Interviewer: The target is a bacterial DUF1330 domain-containing protein: MSAFLIFHGTIIDADKFSEYAQAVPATLSPFDGSITLRGKADSVLCGKHQHAIIASLRFPDLQSAHGWYHSPAYQALIPKRDQAADFTVISYEALD

The starting design is an antibody Fv, numbered sequentially along each chain: VH: EVQLVESGGGLVQPGGSLRLSCAASGFSISDYYIHWVRQAPGKGLEWVAAISASSGRIYYADSVKGRFTISADTSKNTAYLQMNSLRAEDTAVYYCSRWDYATQDAVWGQGTLVTVSS VL: DIQMTQSPSSLSASVGDRVTITCRASQDIYKALAWYQQKPGKAPKLLIYSADNLKSGVPSRFSGSRSGTDFTLTISSLQPEDFATYYCQQVLGHIWTFGQGTKVEIK

Co-folded model of the target and the binder:
């Protein structure tokens, strides 16, 4: 089963976010990860949600998704990430 | 207790075939990539191949690509390395190993010796 | 395609000596580097993970450090049981690469 991560975020510092975002792709390729969707929230049609942006990252499996998130390469970017944006990150097993 | 145990090593002639087994206990192989690493006598460690038992994703070192096939059977909690067209330079102790990125920890088996000799 | 260049290939030292082993990565691997000890006839034993984190149960005389793509394993005061071969390993993703190894001989 393939896997994906959803990053729900609110940008705090646009310049730092740009630096963080530019560094992320190099950390993904060792795990065969890729960014598949990026979006800006339009409106909440039902329920409650307060983040302004979304990114979807796809991986071959949950092991790769969790391996990437916990990898020394990605973990090194987290201080910049946290200065740049407020994120909620959830991993998902893809359903067919 | 988390454990990996290799088996299936032995003496084989050049051009021959052999299948190695890596039996796991204390964890499910479907939660990890299982790796094969070999070590020729008196030499260093060389990574050979990796598989995800859950997704079937596979990686090979260039030195074995086309000759070796890695596979897994989740019902037996075991990974395999099918070695074909064996050469003298394939003589080595073959280890299986697992890396856990969440805990940054490694598990290794004891190794199994493959000797390719006329 | 990441190469790990480890040096020296061997060394001799006395009990109590400070020993330093280095690995250089051919590209940035961040802190995705492990150090192993291997004794004859045994599987490798993990000493250091994430470049500088000591594995639980490993003596505090072992330490790791990183400067860019250069990584160092240090044994602050060599003991008789430290006679072994040491390897670095990059664990950046699903494809691994090992250094060539360093054989440490006592006396």
């Amino acid at each position: 089963m393939s896997a994906f991560l959803i990053f729900h975020g609110t940008i705090i510092d646009a310049d730092k976010f740009s630096e963080y975002a530019q560094a992320v792709p190099a950390t993904l390729s060792p795990f065969d990860g890729s960014i598949t969707l990026r979006g800006k929230a339009d409106s909440v049609l039902c329920g409650k949600h307060q983040h302004a942006i979304i990114a979807s990252l796809r991986f071959p499996d949950l092991q790769s998704a969790h391996g990437w998130y916990h990898s020394p390469a990605y973990q090194a970017l987290i201080p910049k990430r946290d200065q740049a944006a407020d994120f909620t990150v959830i991993s998902y097993e893809a359903l067919d | 207790e988390v454990q990996l145990v290799e088996s299936g090593g032995g003496l084989v002639q050049p051009g021959g075939s052999l299948r190695l087994s890596c039996a796991a206990s204390g964890f499910s192989i479907s939660d990890y990539y299982i790796h094969w690493v070999r070590q020729a006598p008196g030499k260093g460690l060389e990574w050979v191949a990796a598989i995800s038992a859950s997704s079937g994703r596979i990686y090979y070192a260039d030195s074995v690509k086309g000759r070796f096939t890695i596979s897994a059977d989740t019902s037996k909690n075991t990974a395999y390395l099918q070695m074909n067209s064996l050469r003298a330079e394939d003589t080595a102790v073959y280890y299986c190993s697992r890396w856990d990125y969440a805990t940054q920890d490694a598990v290794w088996g004891q190794g199994t010796l493959v000797t390719v000799s006329s | 395609d990441i190469q790990m260049t480890q040096s020296p290939s061997s060394l001799s030292a006395s009990v109590g000596d400070r020993v330093t082993i280095t690995c250089r990565a051919s590209q940035d691997i961040y802190k995705a580097l492990a150090w192993y000890q291997q004794k004859p006839g045994k599987a490798p034993k993990l000493l250091i993970y994430s470049a500088d984190n000591l594995k639980s149960g490993v003596p505090s005389r072992f330490s790791g450090s990183r400067s860019g793509t250069d990584f160092t394993l240090t044994i602050s005061s060599l003991q008789p049981e430290d006679f072994a071969t040491y390897y670095c390993q990059q664990v950046l993703g699903h494809i691994w690469t090992f250094g060539q190894g360093t054989k440490v001989e006592i006396k």

How does it sit?

Designer: Every structure and binding outcome here is computed, and none is measured. Heavy-chain CDR-H1 and CDR-H2 meet a polar patch on the target: the acidic loop residues D32 and D61, and helical Q63. CDR-H3 and the light chain cover the target's P30, F31 and a mostly helical stretch from S64 to A73.

Interviewer: Round one combines heavy-chain S55A and R57Q with light-chain K31I. What is the expected outcome?

Designer: Binding is likely much impaired. In CDR-H2, S55 hydrogen-bonds to target D61 and R57 forms a salt bridge with D32, while K31 in CDR-L1 only grazes P72. The variant has no reliable placement, plausibly because it removes both a hydroxyl and a positive charge facing acidic residues. The starting design remains the incumbent, our best so far.

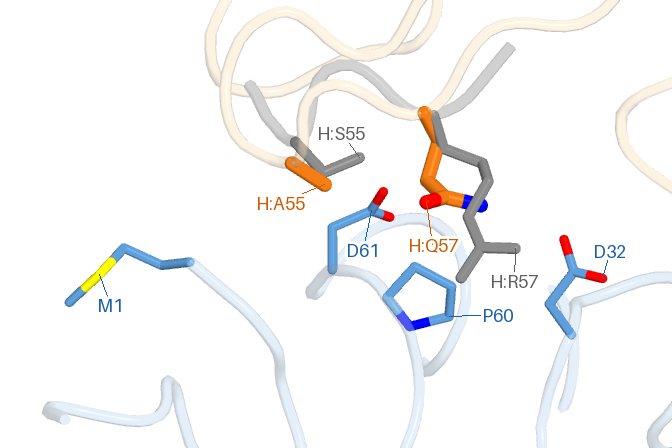
Heavy-chain S55A and R57Q near target D32, P60 and D61, with old side chains gray, new ones orange and target residues blue. Each close-up shows one of several predicted models, with close polar atoms joined by dashes; a bond that most other predictions lack is treated as absent in the text.

Interviewer: Is a variant with heavy-chain Y33L and Y59S worse at binding than the incumbent?

Designer: Yes, it is predicted to be far worse. Y33 in CDR-H1 hydrogen-bonds to target D61 and lies against D61 and Q63; Y59 in CDR-H2 bonds to D32. Leucine has no hydroxyl and serine has little reach, which may explain why no dependable complex emerges.

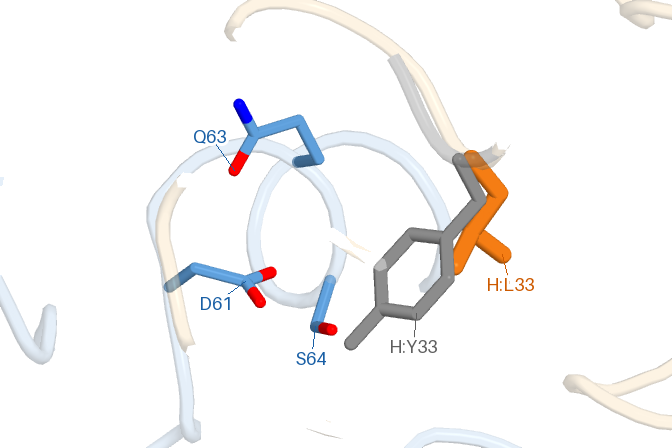
Heavy-chain Y33L laid onto the incumbent's pose, beside target D61, Q63 and S64.

Interviewer: Do heavy-chain S30T and Y33N, with light-chain G93V, strengthen, weaken or preserve binding?

Designer: They weaken it greatly, by this estimate, leaving the pose uncertain. S30 in CDR-H1 bonds to target Q63 through its backbone, which threonine could also do. Asparagine is polar but may be too short to replace Y33 at D61. Valine also constrains CDR-L3 where G93 skims P30 and F31, so the cause is ambiguous.

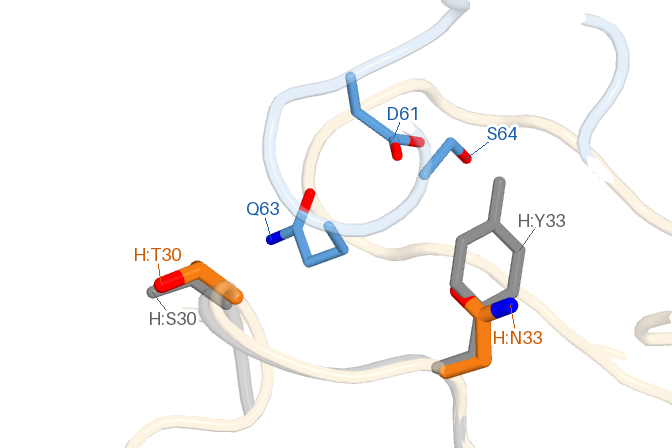
Heavy-chain Y33N and S30T laid onto the incumbent's pose, near target D61, Q63 and S64.

Interviewer: Assume heavy-chain S54G and light-chain A32T are introduced. Is binding predicted to drop?

Designer: Yes, it is predicted to drop steeply, with no trustworthy pose. Glycine removes the CDR-H2 hydroxyl that bonds to target Q63. In CDR-L1, A32 rests against P72, where branched threonine might not fit. Either could be responsible.

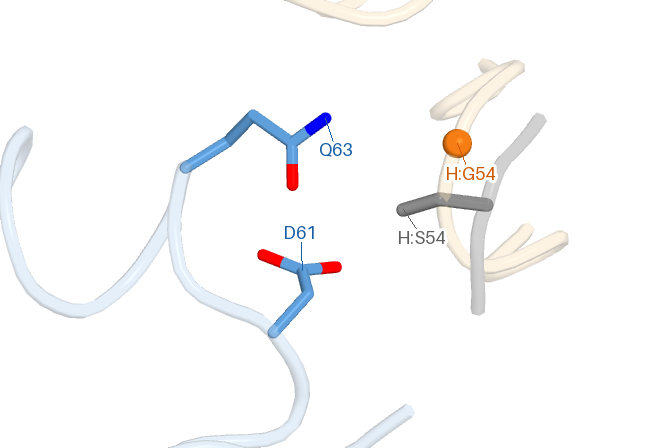
Heavy-chain S54G beside target D61 and Q63.

Interviewer: Is binding worse or better with heavy-chain Y33F plus light-chain Y30H and L92Y?

Designer: Much worse in the prediction, and the placement is unresolved. Phenylalanine keeps the ring of Y33 but cannot hydrogen-bond to target D61. That hints that the hydroxyl matters, though the light-chain mutations also alter Y30 against A73 and, in CDR-L3, L92 against P30.

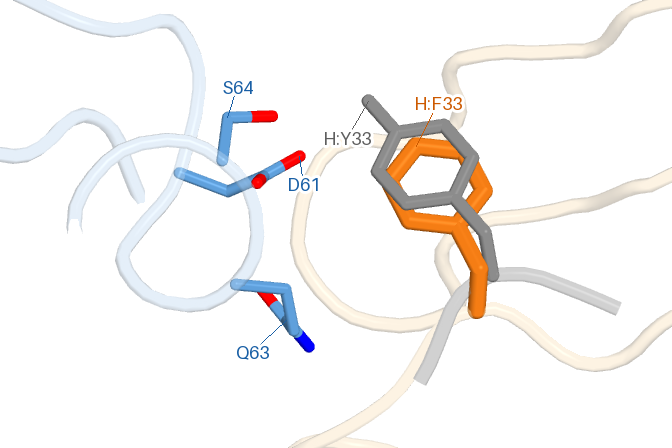
Heavy-chain Y33F beside target D61, Q63 and S64.

Interviewer: Are light-chain Y30M and L92A expected to increase affinity?

Designer: No, a large decrease is expected. Flexible methionine replaces the CDR-L1 ring on target A73, and alanine offers P30 less surface than leucine. No convincing pose remains, which suggests that light-chain packing matters even with the heavy chain untouched.

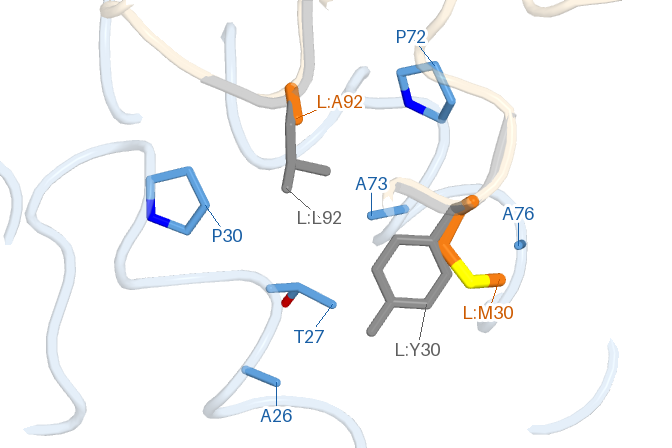
Light-chain Y30M and L92A near target P30, P72 and A73.

Interviewer: What outcome do you expect from heavy-chain S54A and Y59F with light-chain Y30F?

Designer: Binding is likely far poorer, without a credible pose. Each mutation removes a hydroxyl. Those of S54 and Y59 bond to target Q63 and D32, whereas Y30 simply leans on A73, so I suspect the heavy-chain losses more. The starting design still stands.

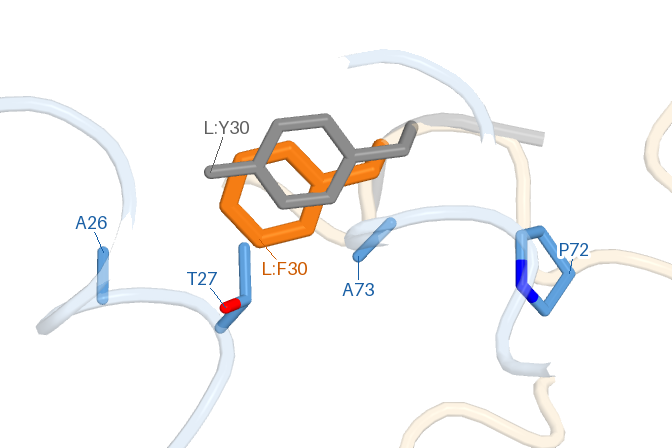
Light-chain Y30F near target A26, T27, P72 and A73.

Interviewer: Is the variant with heavy-chain A102Q and Q104W and light-chain L92N a worse binder?

Designer: No, it is predicted to be better, and it becomes the incumbent. In CDR-H3, Q102 lies against target H70 as alanine did. W104 gives up glutamine's hydrogen bond to the H70 backbone and settles against P72. Light-chain N92 keeps the P30 contact. Aromatic rings pack well on proline, so tryptophan is a plausible contributor, but this round cannot separate the three.

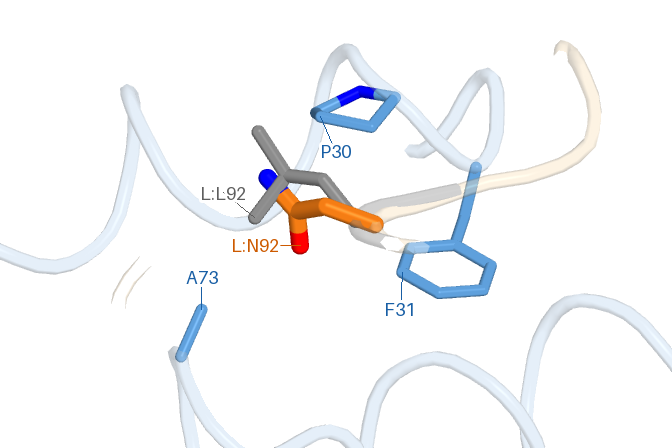
Light-chain L92N beside target P30, F31 and A73.

Interviewer: What is your estimate for adding heavy-chain R57K and light-chain H94Y?

Designer: They strengthen binding, by this estimate, and both carry forward. K57 retains the salt bridge to target D32 and lies against D32 and P60. In CDR-L3, Y94 still touches F31 and S64, but trades histidine's hydrogen bonds with S64 and the P30 backbone for one to the Q63 backbone. Its longer reach may help. Heavy-chain Y59 loses its bond and packing with D32, so those appear dispensable here.

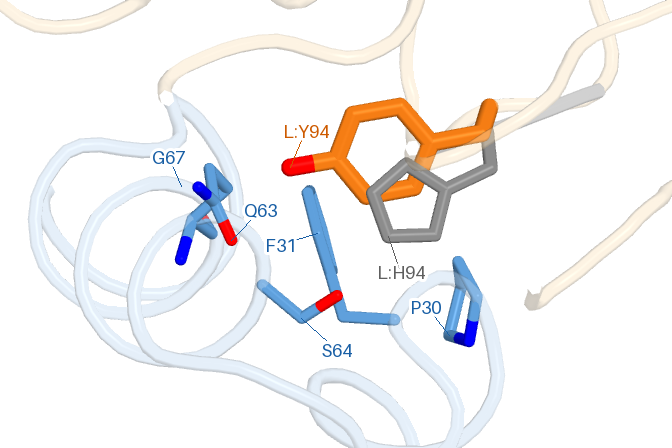
Light-chain H94Y among target P30, F31, Q63, S64 and G67.

Interviewer: Suppose heavy-chain Y101R and light-chain S50Y come next. Does predicted binding drop?

Designer: Yes, sharply, and the pose becomes unreliable. Y101 in CDR-H3 nestles against target F31, G67 and P72, a largely nonpolar surface that probably suits a ring better than charged arginine. S50 in CDR-L2 only brushes P72, but tyrosine there could crowd the interface. Neither is kept.

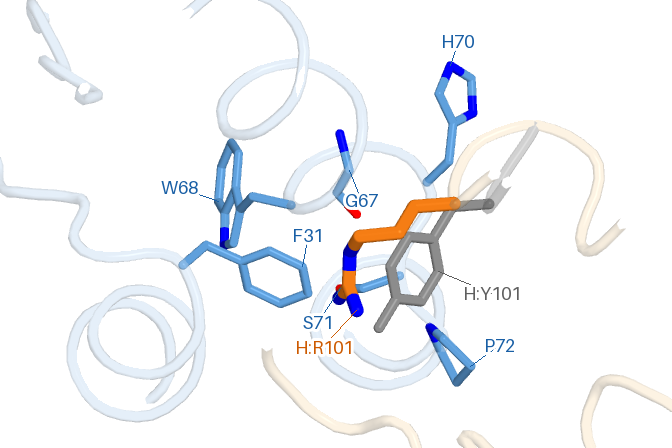
Heavy-chain Y101R laid onto the incumbent's pose, near target F31, G67, H70 and P72.

Interviewer: Is binding worse or better with heavy-chain S28T, S52G and W99F?

Designer: Better, as modelled, so this is the new incumbent. Position 28 in CDR-H1 and position 99 in CDR-H3 have no persistent target contact before or after. In CDR-H2, G52 loses serine's hydrogen bond to target D61 and hardly meets it. Heavy-chain Y33 also loses a bond it had acquired to S64. The contacts don't explain this gain.

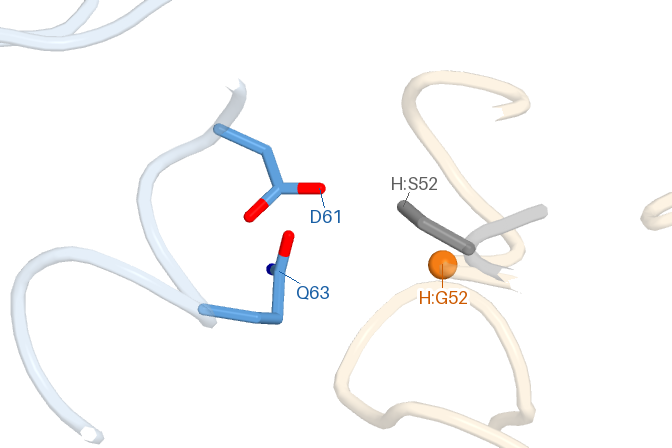
Heavy-chain S52G beside target D61 and Q63.

Interviewer: Should heavy-chain S54Y, K57E and Y59F raise affinity?

Designer: No, a large fall is expected, with no settled pose. Glutamate puts a negative charge where lysine pairs with target D32, so repulsion is a likely factor. Bulky tyrosine also replaces the serine bonding to Q63. Y59 is by now only loosely near P30, F31 and D32, making it a weaker suspect.

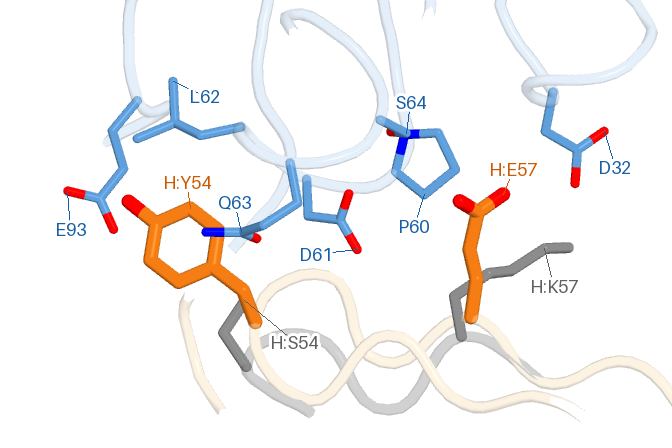
Heavy-chain S54Y and K57E laid onto the incumbent's pose, near target D32, P60, D61 and Q63.

Interviewer: How are heavy-chain Q102A and light-chain N92Y expected to compare with the incumbent?

Designer: Binding is likely impaired. A102 still touches target H70, Y92 reaches A73 as well as P30, and heavy-chain Y33 regains its bond to S64. Those added contacts don't translate into a better prediction, and the incumbent stays.

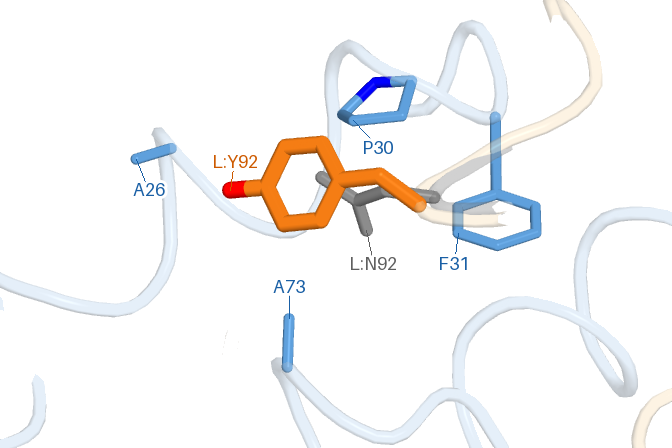
Light-chain N92Y near target A26, P30, F31 and A73.

Interviewer: Is a variant with heavy-chain Y33N and K57T and light-chain N92L worse?

Designer: Yes, far worse by prediction, and it cannot be placed with confidence. It gives up the tyrosine on target D61 and Q63, and the charge facing D32. Leucine at 92 sits against P30 in the starting design, so the heavy-chain mutations seem likelier causes.

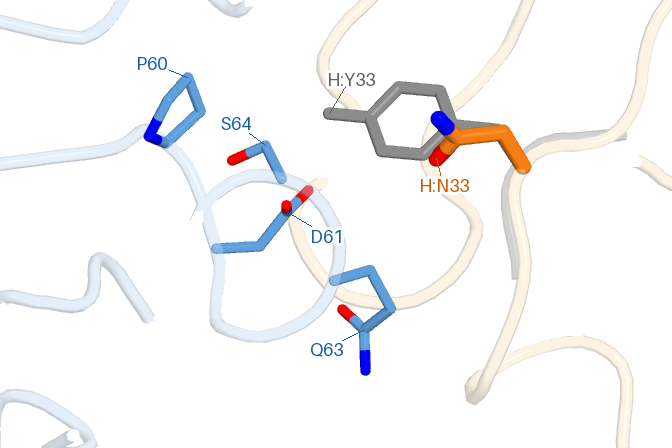
Heavy-chain Y33N laid onto the incumbent's pose, near target P60, D61, Q63 and S64.

Interviewer: Do heavy-chain Q102A and light-chain N92L strengthen, weaken or preserve binding?

Designer: They weaken it, by this estimate. Both restore starting residues, and both keep their contacts, with target H70 and P30 respectively. Since W104 is still present, at least one of Q102 and N92 appears to contribute. Q102A is shared with the N92Y variant, so glutamine's greater surface beside H70 could account for both declines, but it is never changed alone.

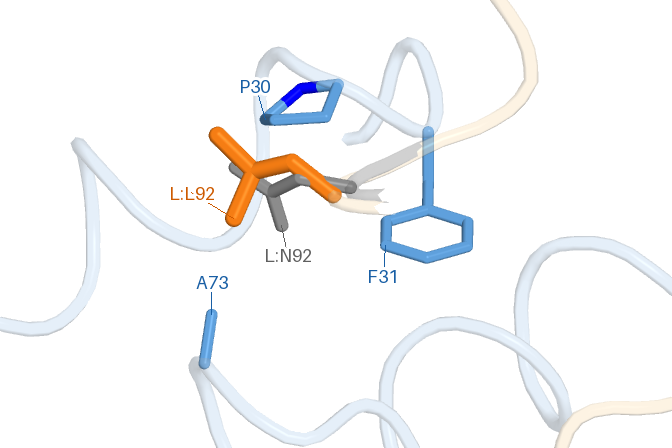
Light-chain N92L beside target P30, F31 and A73.

Interviewer: Assume heavy-chain S30F and S55L. Is binding predicted to drop?

Designer: Yes, it is predicted to drop. F30 keeps the backbone bond to target Q63. L55 touches M1 and D61 but loses serine's hydrogen bond to D61, while heavy-chain Y59 recovers its bond to D32. A nonpolar side chain against a carboxylate may be the cost, consistent with the earlier S55A variant.

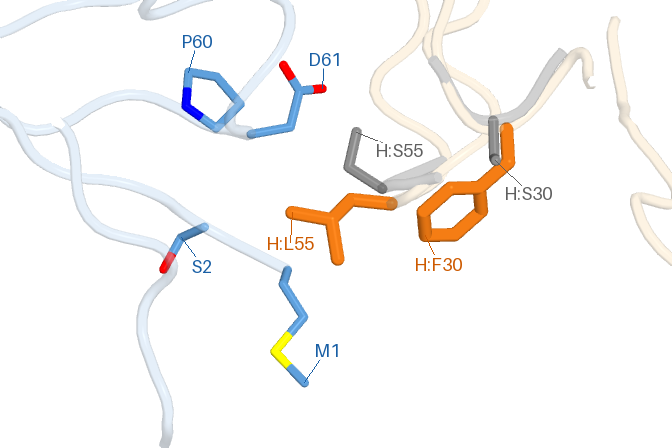
Heavy-chain S55L and S30F near target M1, P60 and D61.

Interviewer: Which design comes out best overall?

Designer: The incumbent from round eleven: VH: EVQLVESGGGLVQPGGSLRLSCAASGFTISDYYIHWVRQAPGKGLEWVAAIGASSGKIYYADSVKGRFTISADTSKNTAYLQMNSLRAEDTAVYYCSRFDYQTWDAVWGQGTLVTVSS VL: DIQMTQSPSSLSASVGDRVTITCRASQDIYKALAWYQQKPGKAPKLLIYSADNLKSGVPSRFSGSRSGTDFTLTISSLQPEDFATYYCQQVNGYIWTFGQGTKVEIK

It carries heavy-chain S28T, S52G, R57K, W99F, A102Q and Q104W, and light-chain L92N and H94Y. It is predicted to bind far better than the start, with a confidently modelled interface.

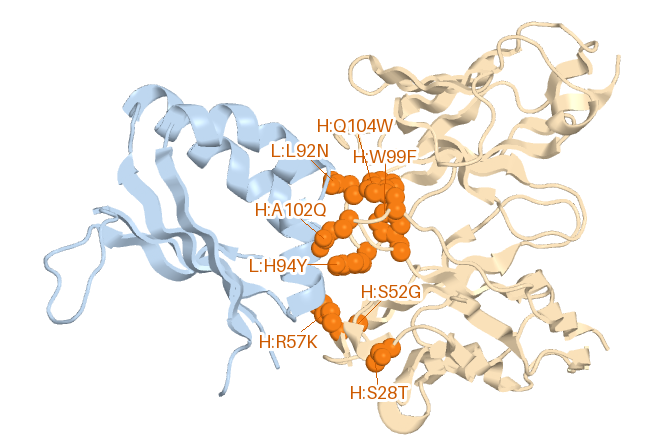
The whole final complex, with the target pale blue, the binder pale orange and side chains that differ from the start as orange spheres.

Interviewer: What does this target want from a binder?

Designer: Mutations always come in groups here, so the preferences are inferred. At the polar patch, the predictions favor heavy-chain Y33 and S55 donating hydrogen bonds to target D61, S54 bonding to Q63, and a positive charge at 57 facing D32. The heavy-chain S52 and Y59 hydrogen bonds seem expendable.

Elsewhere they favor aromatic packing: heavy-chain Y101 across target F31 and G67 through P72, heavy-chain W104 on P72, light-chain Y30 on A73, and light-chain Y94 on F31 and S64. They also prefer heavy-chain Q102 at H70 together with light-chain N92 at P30, and the best design keeps small light-chain A32 beside P72.

They argue against replacing heavy-chain Y33 or Y101, removing the hydroxyls at 54 and 55, or neutralizing or reversing the charge at 57. Extra contacts alone do not reliably improve predicted binding.